# Fitting a helical minibinder to a DUF4232 domain

How does a small helical protein hold on to a surface that is part oily, part charged and part bare backbone? That is the problem posed by this site on a DUF4232 domain-containing protein, where proline, alanine and leucine lie among acidic and basic side chains on strands and loops. Covering nonpolar groups is generally favorable, but polar groups that give up their water need new partners.

The target sequence is: MRSHTKYAIAVAAAALTGVACTGAAQASPTAHRTASAVTRAAAPSACRPADHLARITQDRASSGHSHYRVTLTAPRGYEPCTLAGSPTDVRFSRHGGQVAVAAGHYGDQRTPVTFGPGHPVHFDIQVPGQGRGAAADEVAFTLRAPDGEIPGTSVGEGTLTVTPGTLVGPVRSGA

The starting minibinder, 69 residues long, is: QDPDEALRNILEIRAVLMEDGSEKSQQTLRKLRRNSENPKFNKEIAKIAKKLREKGLTAEEIVKLIEKI

A model of the two together, with the target as the first chain:
Amino acid sequence: MRSHTKYAIAVAAAALTGVACTGAAQASPTAHRTASAVTRAAAPSACRPADHLARITQDRASSGHSHYRVTLTAPRGYEPCTLAGSPTDVRFSRHGGQVAVAAGHYGDQRTPVTFGPGHPVHFDIQVPGQGRGAAADEVAFTLRAPDGEIPGTSVGEGTLTVTPGTLVGPVRSGA
Amino acid sequence: QDPDEALRNILEIRAVLMEDGSEKSQQTLRKLRRNSENPKFNKEIAKIAKKLREKGLTAEEIVKLIEKI
């Protein structure tokens, strides 16, 4: 009936009040506000798994290896961030089922790379040409920043075939 | 269609499906990923994303809408 209209408080839309200066008056440790009022969620950040798209494409094959690229992109308005090194906890799957091929890593694990809108990044997947191939359509992975792993799991989509000895390279600038 | 907006639409829908976690949502996530560069698919995804922004949608509603594509 009327319940949802409490301009009274409304109120306080005015809240303008608090607005500007954030009334130092209220600083602090008042009762029930901490957790909820503390931090507004930050804008999305490109390195968070929820905040980028990862896609697998095939590069030109070389003698003895197939090469794939996982490209990460984020839309405008998302915060840039820094990555370093090869993803870890790499897993391949097909139609949701795990593919039993493990991936190691190669290359420089320390050089920082900026990722953000308009600045896509990628890492490569090198697959030995020997061995029975297993088809996959997704790669799950954990990204790393210079100061440690980024929480959560990223998933890239695209067709690839993997074999024992598959390696993932460090994140580098560019699509 | 603006590639940046298409990407944003996909990410918004993906967030709802990932939070749900059901088998149907997982199947729908795979369809979304598989078709992410298909312009006709992305045009339909844009309509769903708009509906999600304007009035919200549950994961089940999104699954049903994407199945029709």

Everything said here about structure and binding comes from computed predictions, not measurements.

In the starting model, the binder's first helix lies against the target loops around H52 and P75. Its second helix and the following loop reach target E138, E157 and R55. Each mutant is made from, and compared with, the best design so far, called the parent.

## D4->N

What happens when an aspartate in binder helix 1 becomes a neutral amide? Predicted binding is improved, and this mutant becomes the parent.

Like the aspartate, N4 rests against target P75 and R76 and hydrogen-bonds to the R76 backbone. Elsewhere, binder M18 now meets target A50, and binder R34 forms a salt bridge with target D137. An amide may make the same local contacts at a lower cost in shed water.

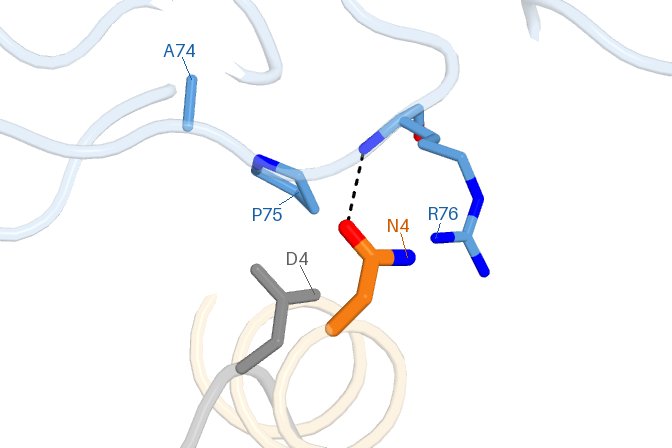
D4->N beside target A74, P75 and R76, with the old side chain gray, the new one orange and target residues blue. These views use one predicted model apiece and draw its polar contacts as dashes; a bond that most other predictions lack is treated as absent in the text.

## E37->D

Does the length of the acid at binder loop position 37 matter? With aspartate, predicted binding is sharply reduced.

E37 both lies against target R55 and pairs with its charge. D37 keeps the salt bridge but loses the packing, probably because it is a methylene shorter. The new contacts of binder M18 and R34 also disappear.

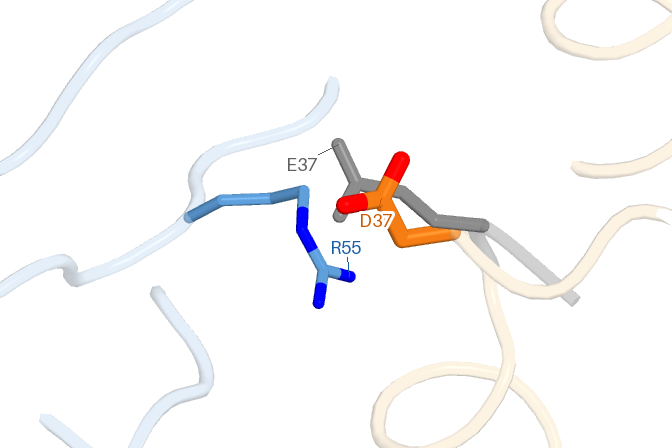
E37->D next to target R55.

## R14->I

How does isoleucine fare in place of this helix 1 arginine? It greatly reduces predicted binding.

Binder R14 hydrogen-bonds to the backbone of target P49, A50 and H52, which a hydrocarbon side chain cannot do. Leaving that loop without a polar partner is a plausible cause, although the mutant cannot be placed reliably on the target.

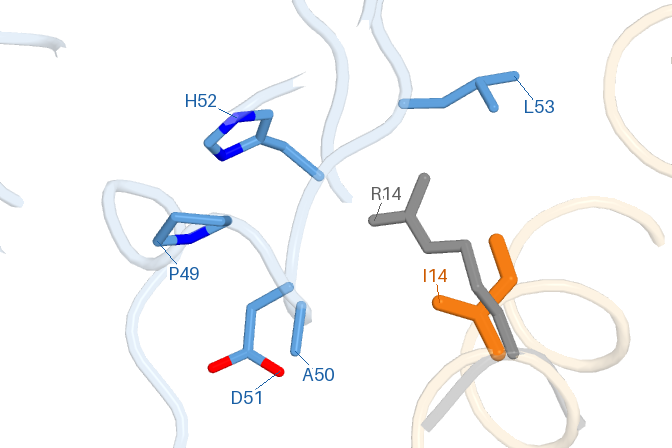
R14->I laid onto the parent's pose, near target P49, A50, D51, H52 and L53.

## E60->K

What does reversing a charge in binder helix 4 do? Predicted binding is reduced.

Neither glutamate nor lysine keeps a steady hold on the target here, yet the binder shifts position. The charge may act on the binder's own fold or at a distance, but direct contacts do not explain the result.

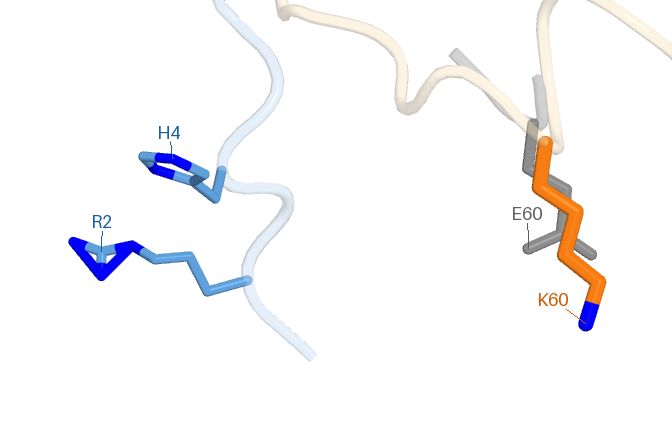
E60->K shown with target R2 and H4.

## E12->R

And if a glutamate in helix 1 becomes arginine? The result is a large reduction in predicted binding.

Binder E12 has no consistent target partner in the parent, and the mutant's placement is too uncertain to reveal new ones. The cause remains open.

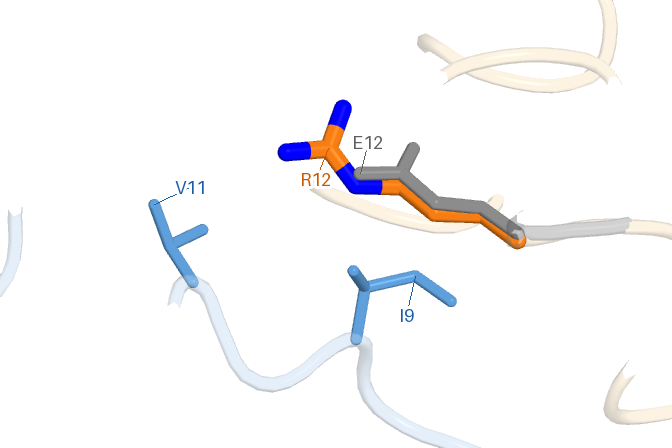
E12->R overlaid on the parent's pose, with target I9 and V11.

## R8->E

What comes of putting an acid at binder position 8? Predicted binding is strongly reduced.

R8 sits close to the like charge of target R76, so glutamate looks attractive on paper. But R8 also leans on target P75 and hydrogen-bonds to the R76 backbone. The mutant has no dependable bound arrangement, which suggests that these interactions outweigh any repulsion.

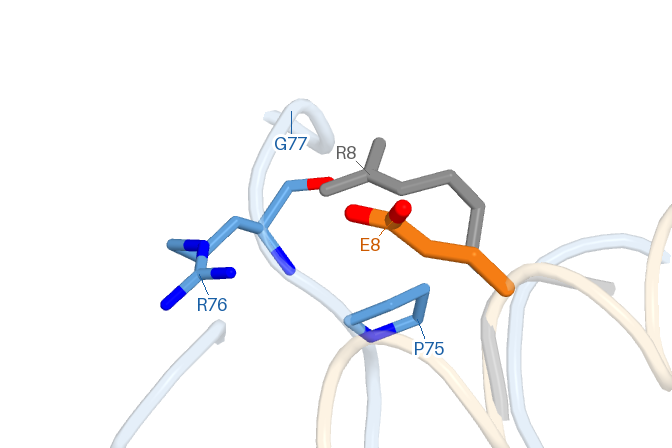
R8->E beside target P75, R76 and G77.

## E12->F and L57->Q

How does an aromatic ring in helix 1 combine with an amide in a binder loop? Together they reduce predicted binding by a wide margin.

Position 12 makes no lasting target contact before or after. Binder L57 grazes target Y7, whereas Q57 has no steady partner, and the bridge from binder R34 to target D137 is lost. The two mutations' effects cannot be separated.

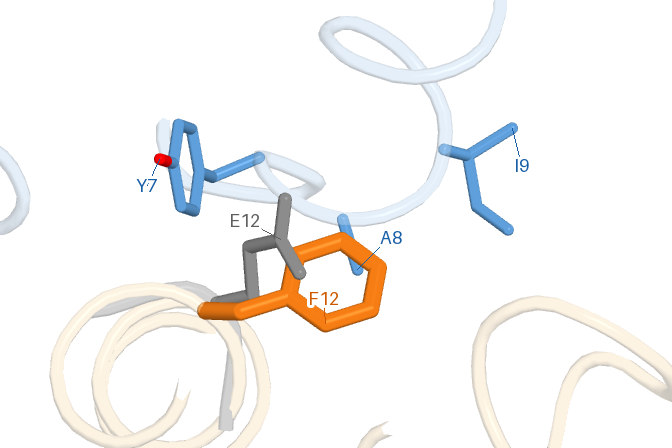
E12->F shown with target Y7, A8 and I9.

## E60->D

What if the acid at binder position 60 is shortened? Predicted binding is essentially unchanged, so the parent still carries only D4->N.

Neither acid engages the target consistently. Set beside the lysine mutant, this suggests that charge matters more than length at this spot in helix 4.

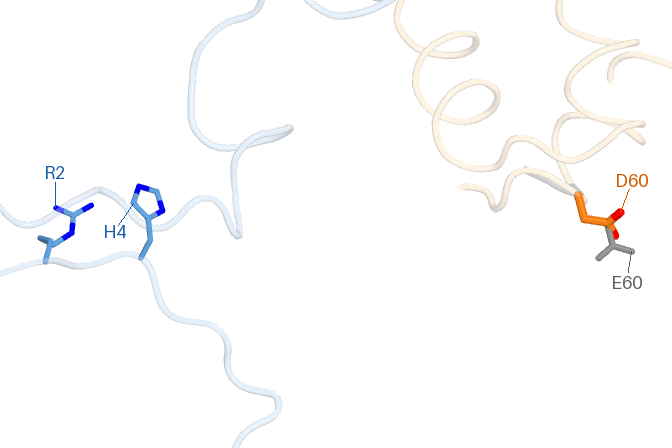
E60->D shown with target R2 and H4.

## L7->M and G56->L

What follows from methionine in helix 1 together with leucine in place of a loop glycine? Predicted binding is greatly improved, and both mutations join the parent.

Binder M7 occupies the same patch as L7, formed by target L53, T73, A74 and P75. Position 56 has no steady target contact in either model. Binder L11 gains contact with target L53, while binder R34 loses its bridge to target D137. Flexible methionine may let the helix settle better, or leucine may restrain the loop, but neither is tested alone.

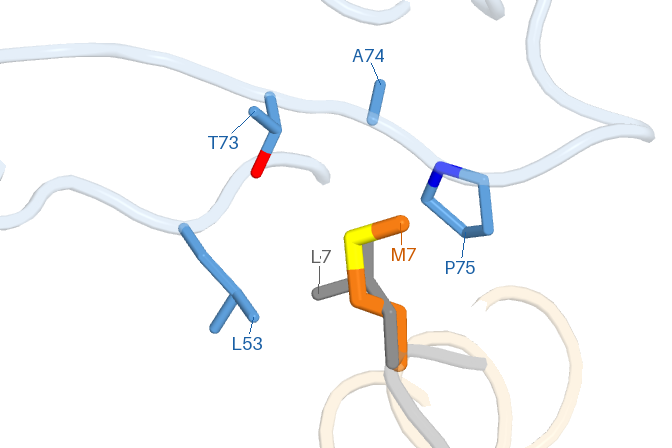
L7->M among target L53, T73, A74 and P75.

## R33->H

How does histidine compare with arginine at position 33 in binder helix 2? Predicted binding is much reduced.

R33 forms a salt bridge with target E138 and lies along target V155 and E157. Of these, H33 touches only E157. The binder also moves, separating its L11 from target H52 and its R30 from target G96. The shorter side chain probably cannot span these strands.

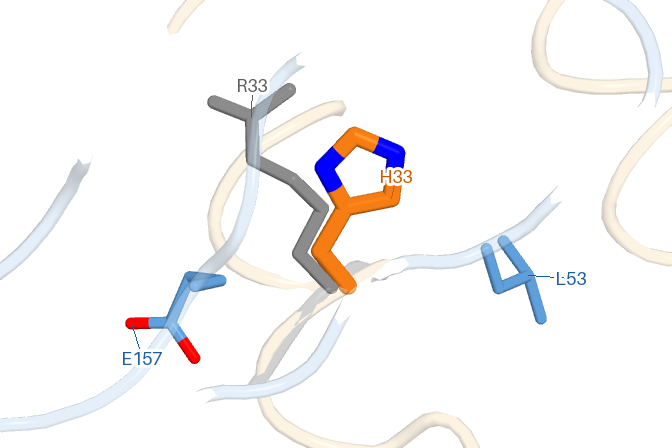
R33->H near target L53 and E157, with the parent laid onto the mutant's pose.

## R30->Q and R33->Y

What if two helix 2 arginines become glutamine and tyrosine? This pair leaves predicted binding severely reduced.

Binder R30 rests on target G96 and E138, while Q30 only brushes them and their neighbors. Y33 contacts target L53 and E157, but lacks arginine's contact with V155 and its bridge to E138. The binder shifts, and its M18 leaves target A50. Losing long, positive side chains near an acidic patch may be responsible, though each mutation's share is unknown.

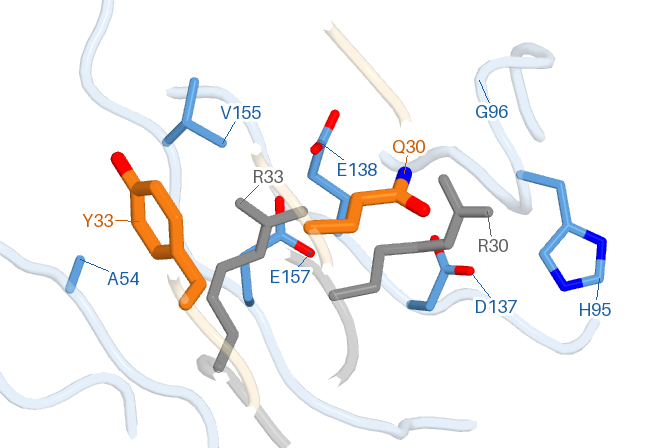
R30->Q and R33->Y with target residues including H95, G96, E138, V155 and E157.

## R30->H

What does histidine do at binder position 30 on its own? Predicted binding is heavily reduced.

H30 touches target E138 and even hydrogen-bonds to it, but gives up arginine's contact with target G96, and the binder is displaced. A new hydrogen bond apparently does not make up for lost reach or charge.

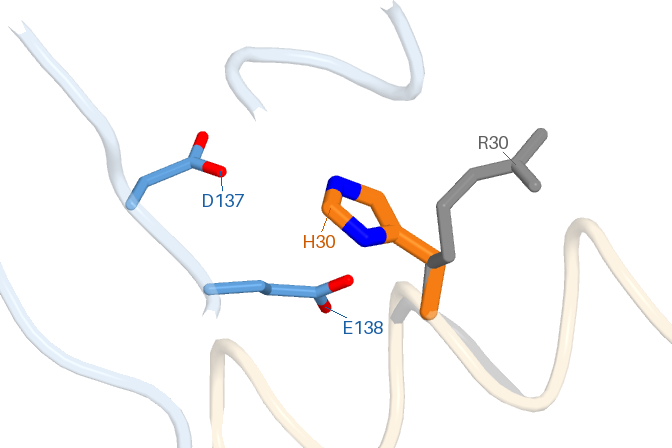
R30->H near target D137 and E138, with the parent laid onto the mutant's pose.

## E61->D

Does trimming the glutamate at position 61 in helix 4 make a difference? Predicted binding stays about the same, and the mutation is not kept.

Neither side chain has a regular partner on the target. The binder does shift, so movement alone need not carry a penalty.

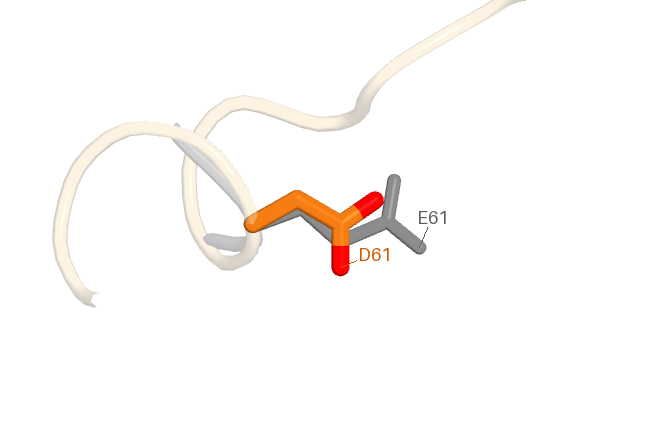
E61->D, with no target residue close enough to be drawn.

## R14->Q

How does glutamine fare at position 14 in helix 1? It improves predicted binding, and this mutant becomes the parent.

Q14 keeps arginine's hydrogen bonds to the backbone of target P49, A50 and H52. Together with the isoleucine result, this implies that the loop needs a hydrogen-bonding partner but not a positive charge.

Elsewhere, binder I10 meets target L53 and binder R30 reaches target H95. Binder R8 comes off target P75, and binder R33 loses its salt bridge to target E138, so that bridge appears dispensable here.

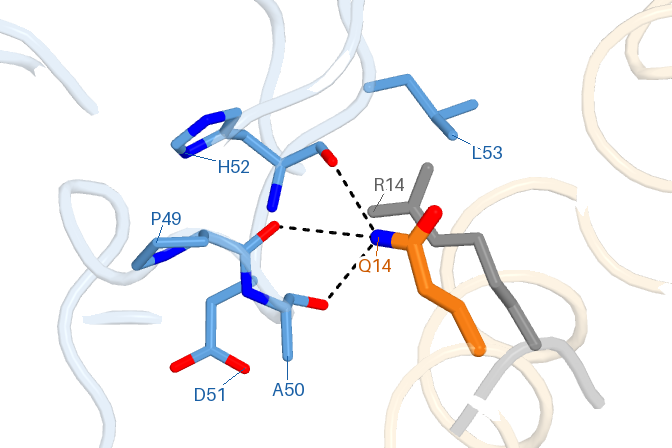
R14->Q beside target P49, A50, D51, H52 and L53.

## R30->H and R33->N

How does this parent respond to histidine and asparagine in helix 2? Predicted binding is drastically reduced.

In the parent, binder R30 covers target H95, G96 and E138, and binder R33 covers target V155 and E157. The mutant yields no trustworthy placement, so its contacts are unknown. The outcome agrees with the earlier replacements of these arginines, without isolating the effect of N33.

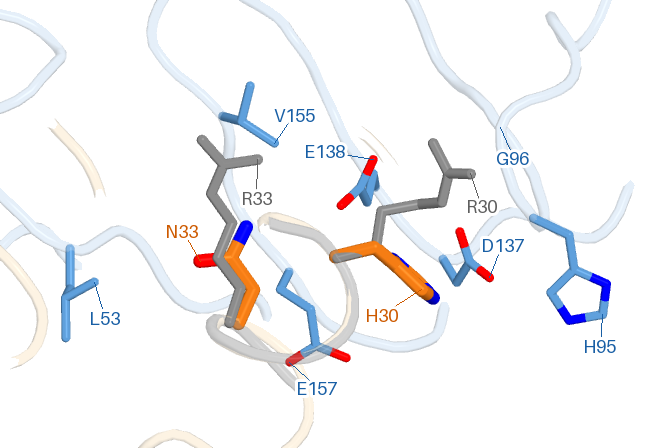
R30->H and R33->N laid onto the parent's pose, with target residues including H95, G96, E138, V155 and E157.

## The resulting design

The best design carries D4->N, L7->M, R14->Q and G56->L. Its predicted binding is greatly improved over the start, and its interface is modelled with confidence. In this model, binder V16, L52 and L56 gather on target Y7, and binder R34 pairs with target D137.

Its sequence is: QDPNEAMRNILEIQAVLMEDGSEKSQQTLRKLRRNSENPKFNKEIAKIAKKLREKLLTAEEIVKLIEKI

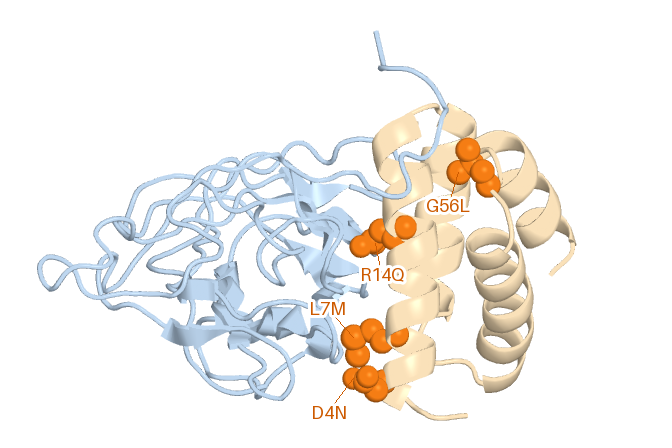
The whole final complex, with the target pale blue, the binder pale orange and side chains that differ from the start as orange spheres.

## What this target wants from a binder

Along binder helix 1, the predictions favor a nonpolar center flanked by hydrogen bonds to target backbone. M7 and L11 cover the patch around target L53 and P75. Neutral amides suit binder positions 4 and 14, while arginine at 8 is preferred to glutamate despite nearby target R76.

Beyond that helix, the predictions favor long, charged side chains that also supply packing. These are arginines at binder positions 30 and 33, facing the region around target E138 and E157, and glutamate at 37 against target R55.

They argue against shortening those side chains, putting a hydrophobe such as isoleucine at binder position 14, or reversing the charge at 8, 12 or 60. Positions 12 and 60 make no steady target contact, a reminder that a residue outside the modelled interface is not necessarily free to change.